# Single and Grouped Replacements in a Minibinder Against an ArsR/SmtB Family Transcription Factor

The target is an ArsR/SmtB family transcription factor from Alphaproteobacteria, possibly one domain of it: MRTPNHLVRELEADARAAADLLRVLANEHRLLVLCALRTGELSVGQLAERVGLSQSALSQHLARLRSDRIVSTRRQGQTIFYGIADPDALSLVEALAGVMQRRREGR
The binder is a minibinder of 85 residues, which starts as: SNDFASKFIKYILKGLRRYLEENEDEDDEFDYESEDFINDVFREFIRILANEDPDFASELSSLPLDDLRTIFAAVYRVLIRLARS

Predicted complex (target, then binder):
Amino acid sequence: MRTPNHLVRELEADARAAADLLRVLANEHRLLVLCALRTGELSVGQLAERVGLSQSALSQHLARLRSDRIVSTRRQGQTIFYGIADPDALSLVEALAGVMQRRREGR
Amino acid sequence: SNDFASKFIKYILKGLRRYLEENEDEDDEFDYESEDFINDVFREFIRILANEDPDFASELSSLPLDDLRTIFAAVYRVLIRLARS
Repeated sequence: MRTPNHLVRELEADARAAADLLRVLANEHRLLVLCALRTGELSVGQLAERVGLSQSALSQHLARLRSDRIVSTRRQGQTIFYGIADPDALSLVEALAGVMQRRREGR
Repeated sequence: SNDFASKFIKYILKGLRRYLEENEDEDDEFDYESEDFINDVFREFIRILANEDPDFASELSSLPLDDLRTIFAAVYRVLIRLARS
């Protein structure tokens, strides 16, 4: 019979990693980027159009997401495509997408 | 630290610990990933927030309860996956 305290101790050991992931995702623009990527890869131009950011602002968010290995890139010709690489990030984005949509609608 | 992410996870883990302590005579048949179990832990999470950190509880109350539960469950599942990886 395993004790429940073993599970809680393991979870507490990983709390920092989970908090770091949540911090990266706690930005509306990065969430919108990840929401756009849920169904497949997109280029920077496609992302900028969907998220409504300048390319400069978008590039900063993509750099953060890539540095934390939440997204990855694939080159096709002269175009770079971004896709979600972290399944935990995808799971969190799925949960947050509906909440973010309702807050945007303000009702 | 005391930022939003750290506090959210701290209270998830407190909710889990309190639920397990109150149900310690249950056998080892808990399905820690079932919706019923997660909902039970979520109720403890809400109770603990209200009693121990009313300012944070107020901050989270800007969300409907179902939306907060959805976010809670997603973060909880990430914690479980990390512990088992």

Structures and outcomes alike are computed, not measured: a model predicts each complex, and each effect is read by comparing how favorably it rates the interfaces.

1. Would L20I, T70V, V78L and I80A together make the binder better? Leu20, on the binder's first helix, packs on the target's Pro4. The other three sit on the fourth helix: Thr70 against Ala95, Val78 against Asp88 and Leu92, Ile80 against Leu7 and Leu11. Probably not; the candidate is predicted to be worse, and the starting design remains the incumbent. Ile20 and Ala80 hold no steady contact, Val70 keeps Ala95, and Leu78 shifts to Ala18, Leu21 and Asp88. Lost hydrophobic packing may be the reason, though the four replacements cannot be separated.

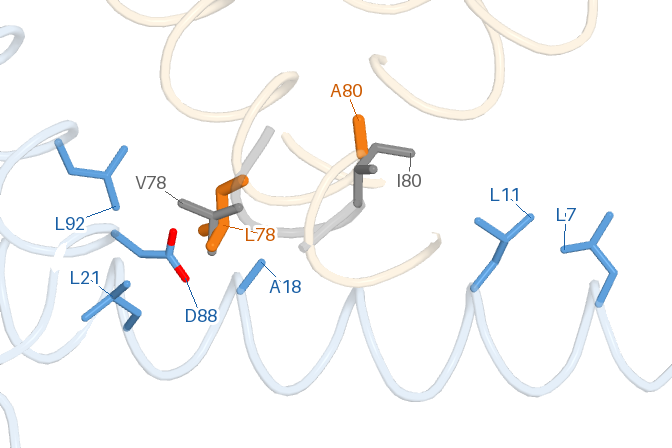
Close-up of V78L and I80A, with the old side chains gray, the new ones orange, and the target's Leu7, Leu11, Ala18, Leu21, Asp88 and Leu92 blue. The close-ups each come from a single predicted structure, whose polar contacts are dashed; the description keeps to bonds found in a majority of the models.

2. Suppose A5G, R17Q, I80V and R81N were present. Would this binder become a poorer binder of the target? In the incumbent, Ala5 packs on the target's Ala19 and Leu22, Ile80 on Leu7 and Leu11, while Arg17 and Arg81 form salt bridges with Glu12 and Asp88. Yes, a much poorer one by prediction, so nothing is carried forward. Gln17 rests on Val8 instead, and Gly5, Val80 and Asn81 make only slight contact. Losing two charge pairs probably hurts, but the group does not show how much each change costs.

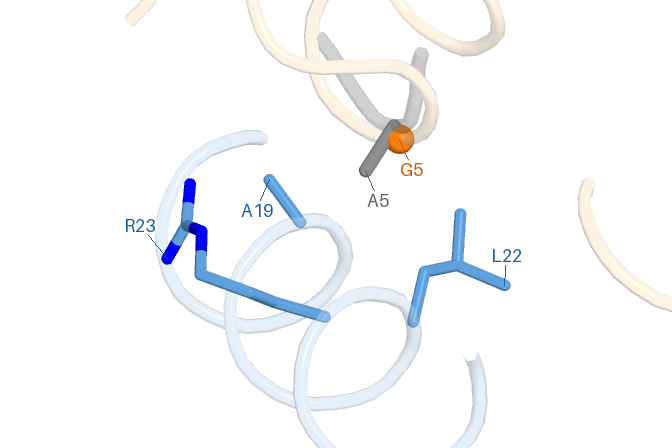
Close-up of A5G, with the target's Ala19, Leu22 and Arg23.

3. Would L13I with D28E likely compromise the hold of the binder on the target? Leu13, on the first helix, packs on the target's Leu11 and Glu12; Asp28, in a loop, touches nothing steadily. Unlikely; the hold is predicted to tighten, and both replacements enter the incumbent. Ile13 keeps the same two neighbors, Glu28 still has none, and the binder's Arg17 now also packs on Val8. These contacts barely explain the gain, and the pair leaves its source open.

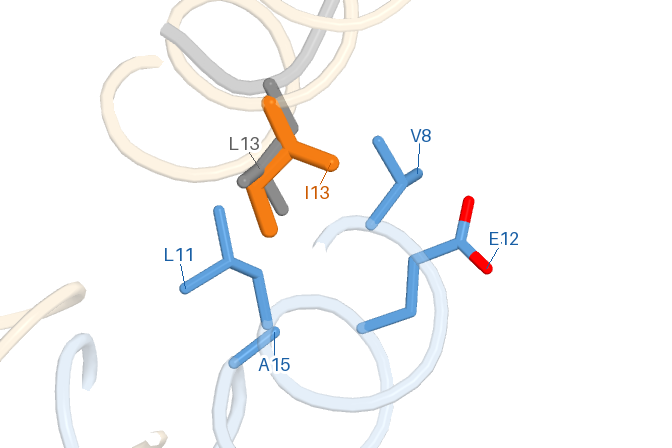
Close-up of L13I, with the target's Val8, Leu11, Glu12 and Ala15.

4. Rate A5L plus L16W as positive, negative, or null for affinity. Both residues lie on the first helix, Ala5 against the target's Ala19 and Leu22, Leu16 against Val8. Negative, most likely, and strongly so; the incumbent stands. The model no longer places the binder with any confidence, so there are no new contacts to interpret. Trp is much larger than Leu and may not fit at position 16, but the two replacements came together and either could be at fault.

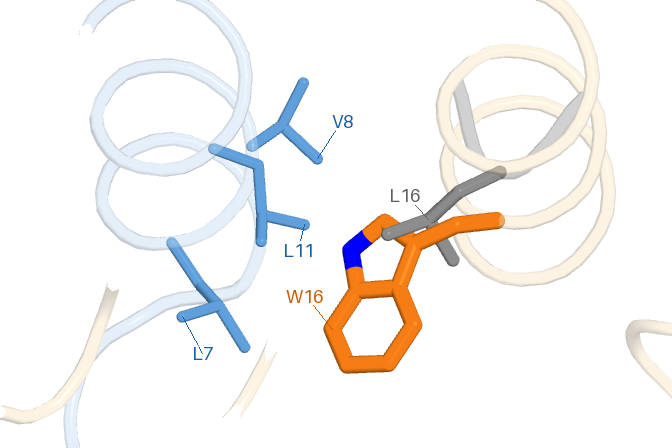
Close-up of L16W, with the target's Leu7, Val8 and Leu11.

5. Compare the I13L, S62A variant with the incumbent: which binds the target more tightly? Ile13 packs on the target's Leu11 and Glu12, and Ser62, on the third helix, only grazes Arg103. The incumbent does, by prediction; the candidate is worse and is dropped. Leu13 and Ala62 touch just what their predecessors touched, so the contacts do not explain the loss. The result agrees with a preference for Ile at 13, without proving it, since S62A came along.

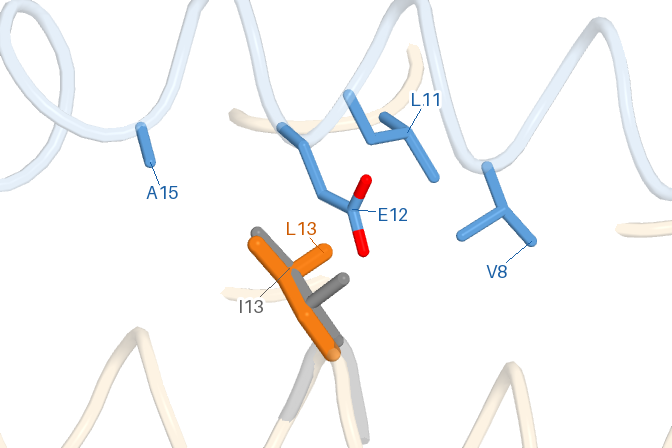
Close-up of I13L, with the target's Val8, Leu11, Glu12 and Ala15.

6. Would V75Q and V78L make the binder better? Both positions are on the fourth helix: Val75 packs on the target's Leu22 and Leu92, Val78 on Asp88 and Leu92. Probably not; it looks worse in the predictions, and the incumbent is unchanged. Gln75 touches Ala18, Leu22 and Leu92 only lightly, while Leu78 keeps Asp88 but lets go of Leu92. A polar side chain among these hydrophobic neighbors is a plausible cause, with V78L a possible contributor.

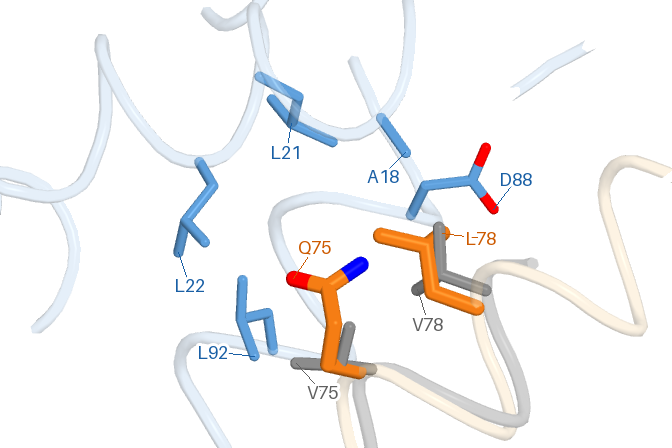
Close-up of V75Q and V78L, with the target's Ala18, Leu21, Leu22, Asp88 and Leu92.

7. Suppose I9V, I13L, F30Y and R43E were present. Would this binder become a poorer binder of the target? Ile9 packs on the target's Ala15, Ala18, Ala19 and Leu22, and Ile13 on Leu11 and Glu12; Phe30 and Arg43 have no steady contact. Yes, a poorer one is expected, and the incumbent stays. Val9 gives up Leu22 but keeps the alanines, and Leu13 keeps both neighbors. Tyr30 and Glu43 still touch nothing. Such small shifts do not settle which replacement matters.

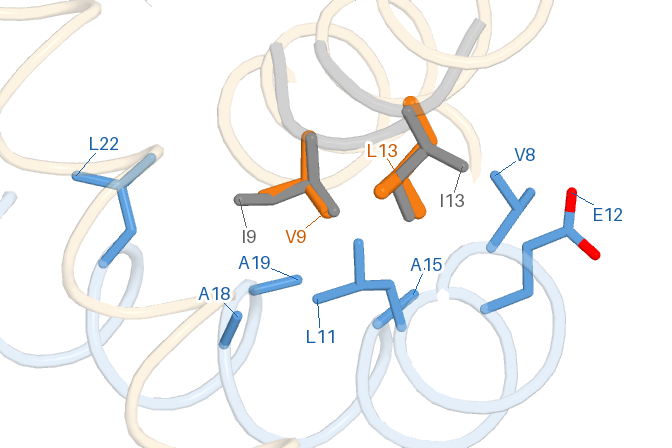
Close-up of I9V and I13L, with the target's Val8, Leu11, Glu12, Ala15, Ala18, Ala19 and Leu22.

8. Would L16V likely compromise the hold of the binder on the target? Leu16, on the first helix, packs on the target's Val8, and this is the candidate's only replacement. Unlikely; the hold is predicted to tighten, and Val16 joins the incumbent. The new side chain packs on Leu11 rather than Val8, while the binder's Ile80 loses its own contact with Leu11. The contacts are traded rather than added, so they do not explain the gain; a smaller hydrophobic side chain may simply fit better here.

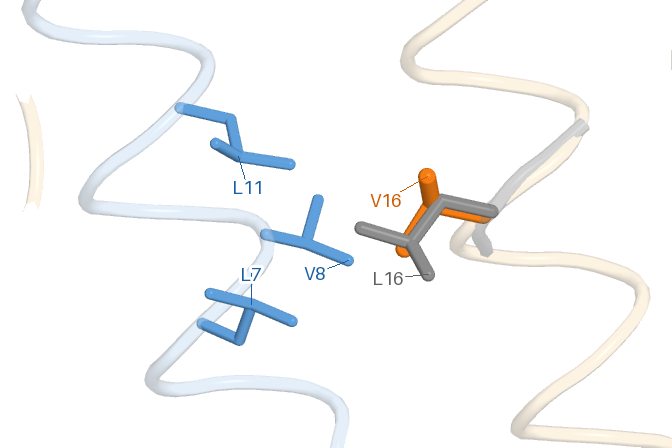
Close-up of L16V, with the target's Leu7, Val8 and Leu11.

9. Rate I9V, now on its own, as positive, negative, or null for affinity. Ile9 packs on the target's Ala15, Ala18, Ala19 and Leu22. Null, most likely; the prediction is about the same, and the incumbent keeps Ile9. Val9 stays on the three alanines and loses Leu22, while the binder's Ala5 gains contact with Arg23. Both side chains are hydrophobic and similar in size, which probably makes them nearly interchangeable here.

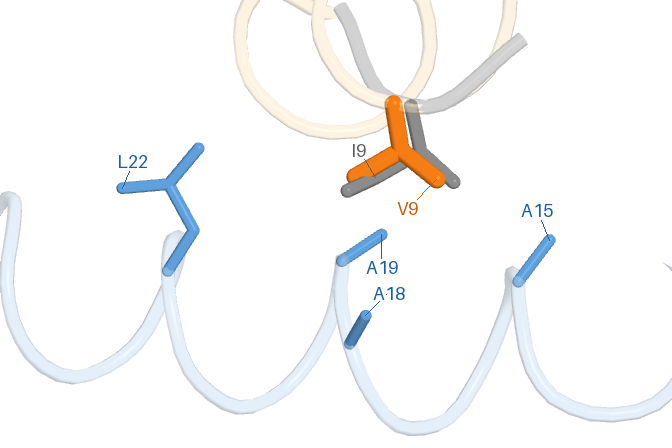
Close-up of I9V, with the target's Ala15, Ala18, Ala19 and Leu22.

10. Compare the I13F variant with the incumbent: which binds the target more tightly? Ile13 packs on the target's Leu11 and Glu12, and nothing else is replaced. The incumbent does, by a large predicted margin, and Ile13 stays. Phe13 keeps both neighbors and even adds Ala15, so contact alone does not account for the loss. The bulkier aromatic ring may be hard to accommodate at this position.

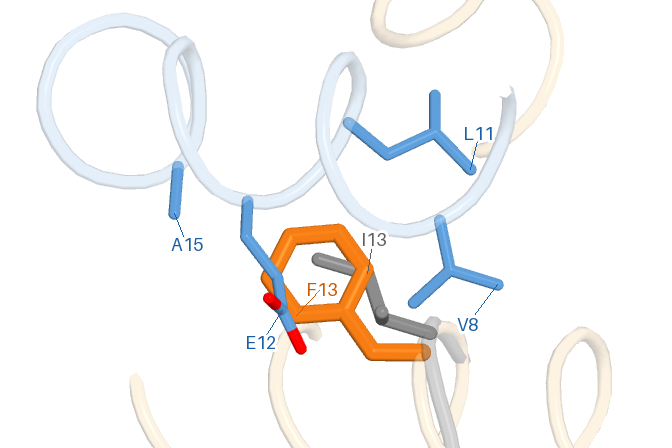
Close-up of I13F, with the target's Val8, Leu11, Glu12 and Ala15.

11. Would A5R and R84I make the binder better? Ala5 packs on the target's Ala19 and Leu22, while Arg84, near the end of the fourth helix, has no steady contact. Probably not; it looks far worse in the predictions, and the incumbent stays. The binder can no longer be placed reliably, so any contacts are unknown. A positive charge at 5 would come near the target's Arg23 and may be repelled, but R84I is not excluded as a cause.

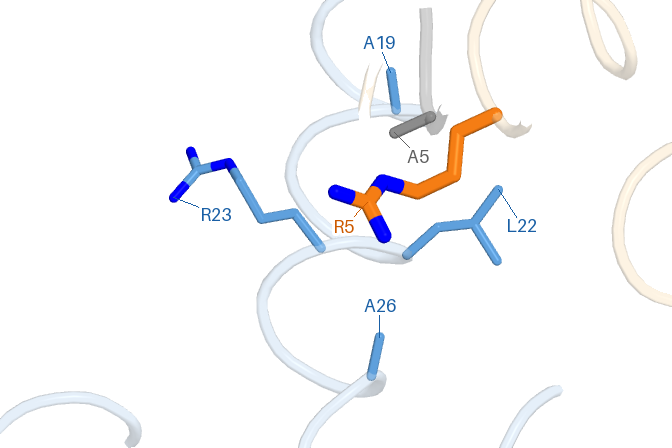
Close-up of A5R, with the target's Ala19, Leu22, Arg23 and Ala26.

12. Suppose I9Y, P64M, L79Q and R84K were present. Would this binder become a poorer binder of the target? Ile9 packs on the target's Ala15, Ala18, Ala19 and Leu22, and Leu79 on Ala18; Pro64 grazes Arg103, and Arg84 touches nothing steadily. Yes, a far poorer one by prediction, and none of the four is kept. Again the modelled placement is too uncertain to read. Bulky Tyr9 and polar Gln79 are both plausible problems in a hydrophobic patch, but the group does not separate them.

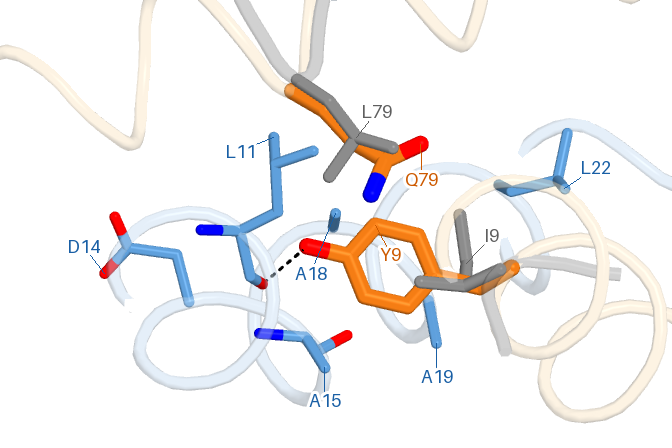
Close-up of I9Y and L79Q, with the target's Leu11, Asp14, Ala15, Ala18, Ala19 and Leu22.

13. Would I9D likely compromise the hold of the binder on the target? It is the sole replacement, at the residue packed on the target's Ala15, Ala18, Ala19 and Leu22. Yes, likely compromising it badly, so Ile9 remains in the incumbent. Asp9 forms a hydrogen bond to the backbone of Ala19, but the hydrophobic packing is gone. That one bond probably cannot repay the cost of placing a negative charge among alanines and leucine.

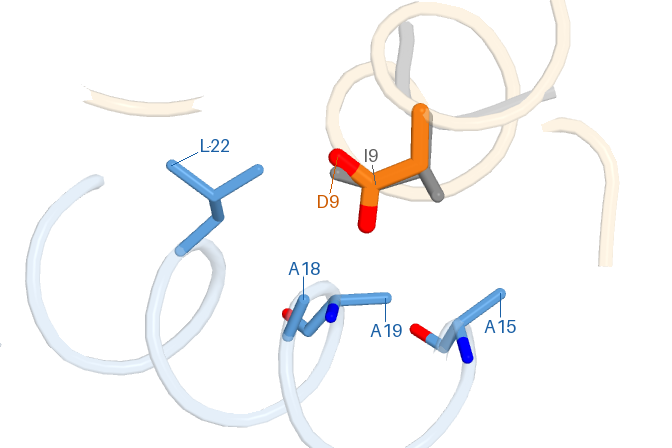
Close-up of I9D, with the target's Ala15, Ala18, Ala19 and Leu22.

14. Rate A5H, I9V, L63M and L82R together as positive, negative, or null for affinity. Ala5 packs on the target's Ala19 and Leu22, Ile9 on Ala15, Ala18, Ala19 and Leu22, and Leu82, on the fourth helix, on Asp14 and Ala18; Leu63 grazes Arg103. Positive, most likely, and all four enter the incumbent. His5 reaches Leu22, Arg23 and Ala26, Val9 keeps the alanines, and Met63 has no steady contact. Arg82 forms salt bridges with Asp14 and Asp88, a likely but unisolated source of the gain.

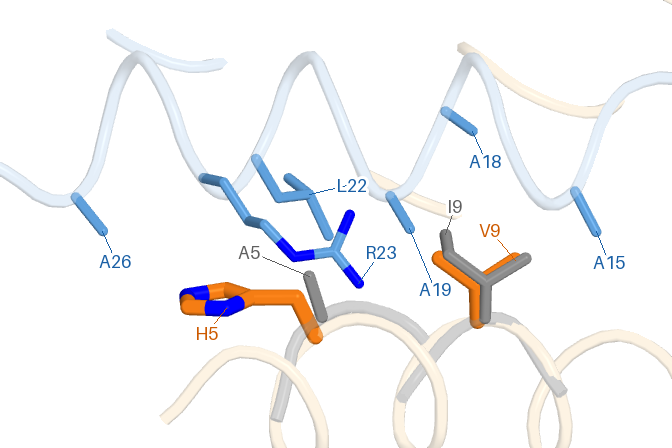
Close-up of A5H and I9V, with the target's Ala15, Ala18, Ala19, Leu22, Arg23 and Ala26.

15. Compare the S6Y, I13W variant with the incumbent: which binds the target more tightly? On the first helix, Ser6 hydrogen-bonds to the target's Arg23, and Ile13 packs on Leu11, Glu12 and Ala15. The incumbent does, by a wide predicted margin, and it is retained. Tyr6 turns to Ala15 and Arg16, and Trp13 loses Ala15. The binder's Arg82 also loses its salt bridge with Asp14. Two large aromatics may disturb the fit, though their shares are unknown.

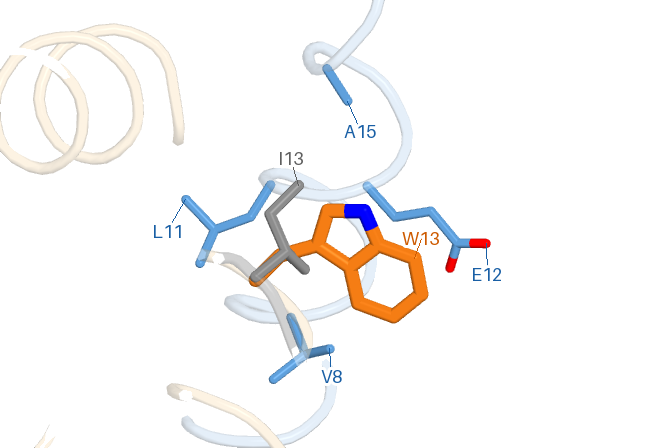
Close-up of I13W, with the target's Val8, Leu11, Glu12 and Ala15.

16. Would E28H and V75G make the binder better? Glu28, in a loop, has no steady contact; Val75, on the fourth helix, packs on the target's Leu22. Probably not; it looks worse by prediction, and the incumbent holds. His28 still touches nothing, and Gly75 only brushes Leu92. Elsewhere, Ile13 loses Ala15 and Leu20 loses Pro4. Glycine has no side chain to fill the space Val occupied, which is the likelier cause, though E28H was not tested apart.

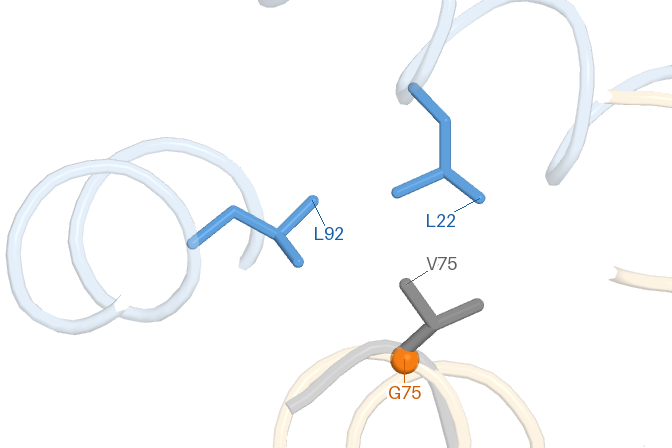
Close-up of V75G, with the target's Leu22 and Leu92.

17. Suppose H5S, M63V, V78I and L79I were present. Would this binder become a poorer binder of the target? His5 packs on the target's Leu22, Arg23 and Ala26, Val78 on Asp88 and Leu92; Leu79 makes slight contacts, and Met63 none that is steady. Yes, a far poorer one is predicted, and the incumbent stays. Ser5 hydrogen-bonds to the backbone of Arg23 but loses Ala26, Ile78 adds Leu21, and Ile79 packs on Leu11 and Ala18. Thr70 loses its hydrogen bond to Arg102. With gains and losses mixed, the contacts do not explain so large a drop.

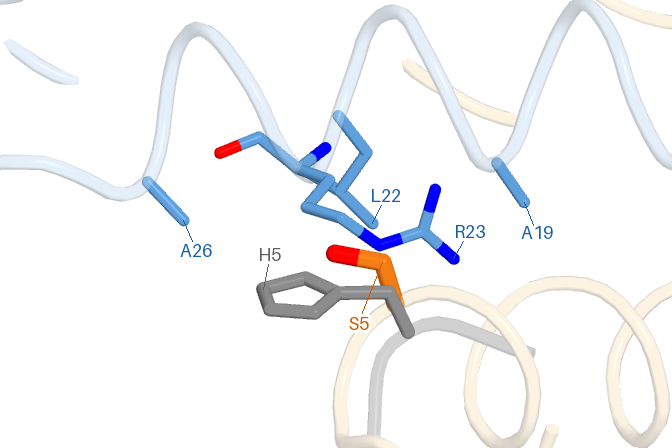
Close-up of H5S, with the target's Ala19, Leu22, Arg23 and Ala26.

18. Would T70S with A83E likely compromise the hold of the binder on the target? Both are on the fourth helix: Thr70 packs on the target's Val99 and hydrogen-bonds to Arg102, and Ala83 packs on Glu10 and Leu11. Yes, likely compromising it severely; neither is carried forward. Ser70 makes only faint contact with Ala95 and Arg102, and Glu83 has no steady contact. Repulsion between Glu83 and the target's Glu10 may contribute, but the pair is not separated.

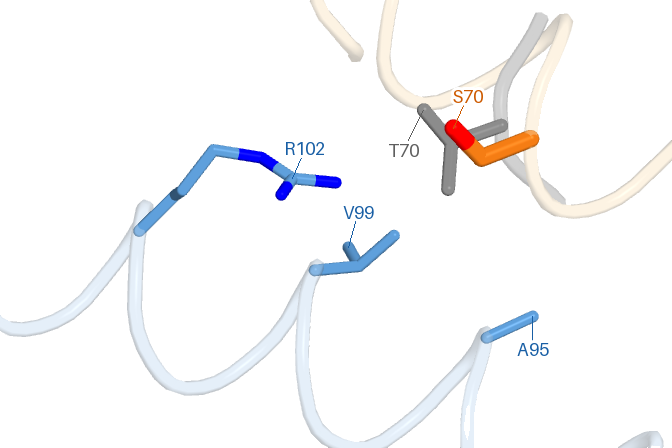
Close-up of T70S, with the target's Ala95, Val99 and Arg102.

19. Rate I13Y as positive, negative, or null for affinity. Ile13 packs on the target's Leu11, Glu12 and Ala15, and it alone is replaced. Negative, most likely, and by a large margin, so the incumbent keeps Ile13. Tyr13 touches the same three residues, yet the binder's Arg82 loses its salt bridge with Asp14 and Ala83 loses Leu11. A large aromatic at 13 may disturb the neighboring helix.

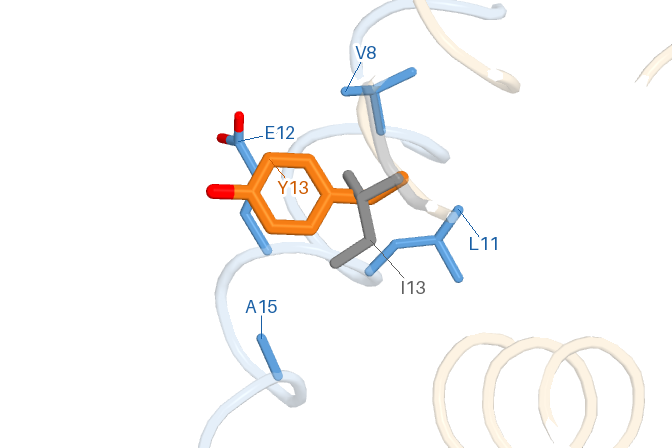
Close-up of I13Y, with the target's Val8, Leu11, Glu12 and Ala15.

The overall best is therefore the candidate of paragraph 14, carrying A5H, I9V, L13I, L16V, D28E, L63M and L82R, and predicted to be far better than the start: SNDFHSKFVKYIIKGVRRYLEENEDEDEEFDYESEDFINDVFREFIRILANEDPDFASELSSMPLDDLRTIFAAVYRVLIRRARS

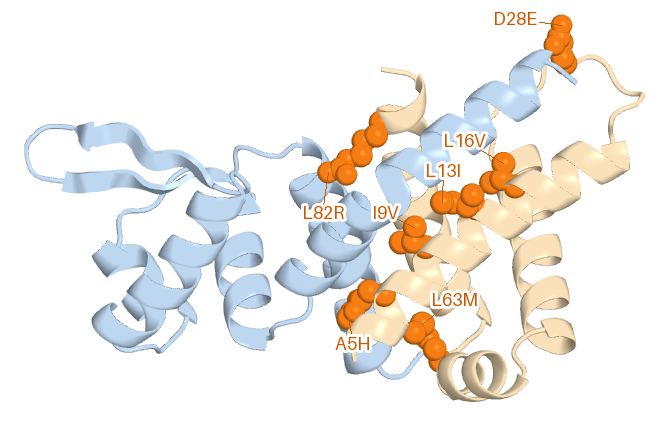
The whole final complex, with the target pale blue, the binder pale orange, and the side chains that differ from the start as orange spheres.

What does this target want from a binder? The predictions favor two helices, the first and the fourth, offering compact hydrophobic side chains with charges at chosen points. Position 9 faces the target's alanines and accepts Ile or Val, but not Asp. Position 13 favors Ile: Phe and Tyr each fail alone, Trp fails in company, and Leu trails only in groups. Position 16 favors Val over Leu. On the fourth helix, Val at 75 and 78 and Ile at 80 look worth keeping, though every alternative there was tried alongside other changes.

Charge should answer charge. Arg17, Arg81 and Arg82 suit the target's acidic Glu12, Asp14 and Asp88, while Asp67 pairs with Arg102. Near the target's Arg23, Ser6 and His5 belong to the favored design, and Arg5 looks risky. Thr70 and Ala83 are best left alone, on the evidence of one joint test. Avoid large aromatics at 13, a buried charge at 9, and the assumption that more contacts mean a better binder: Phe13 gains one and is still predicted to be far worse.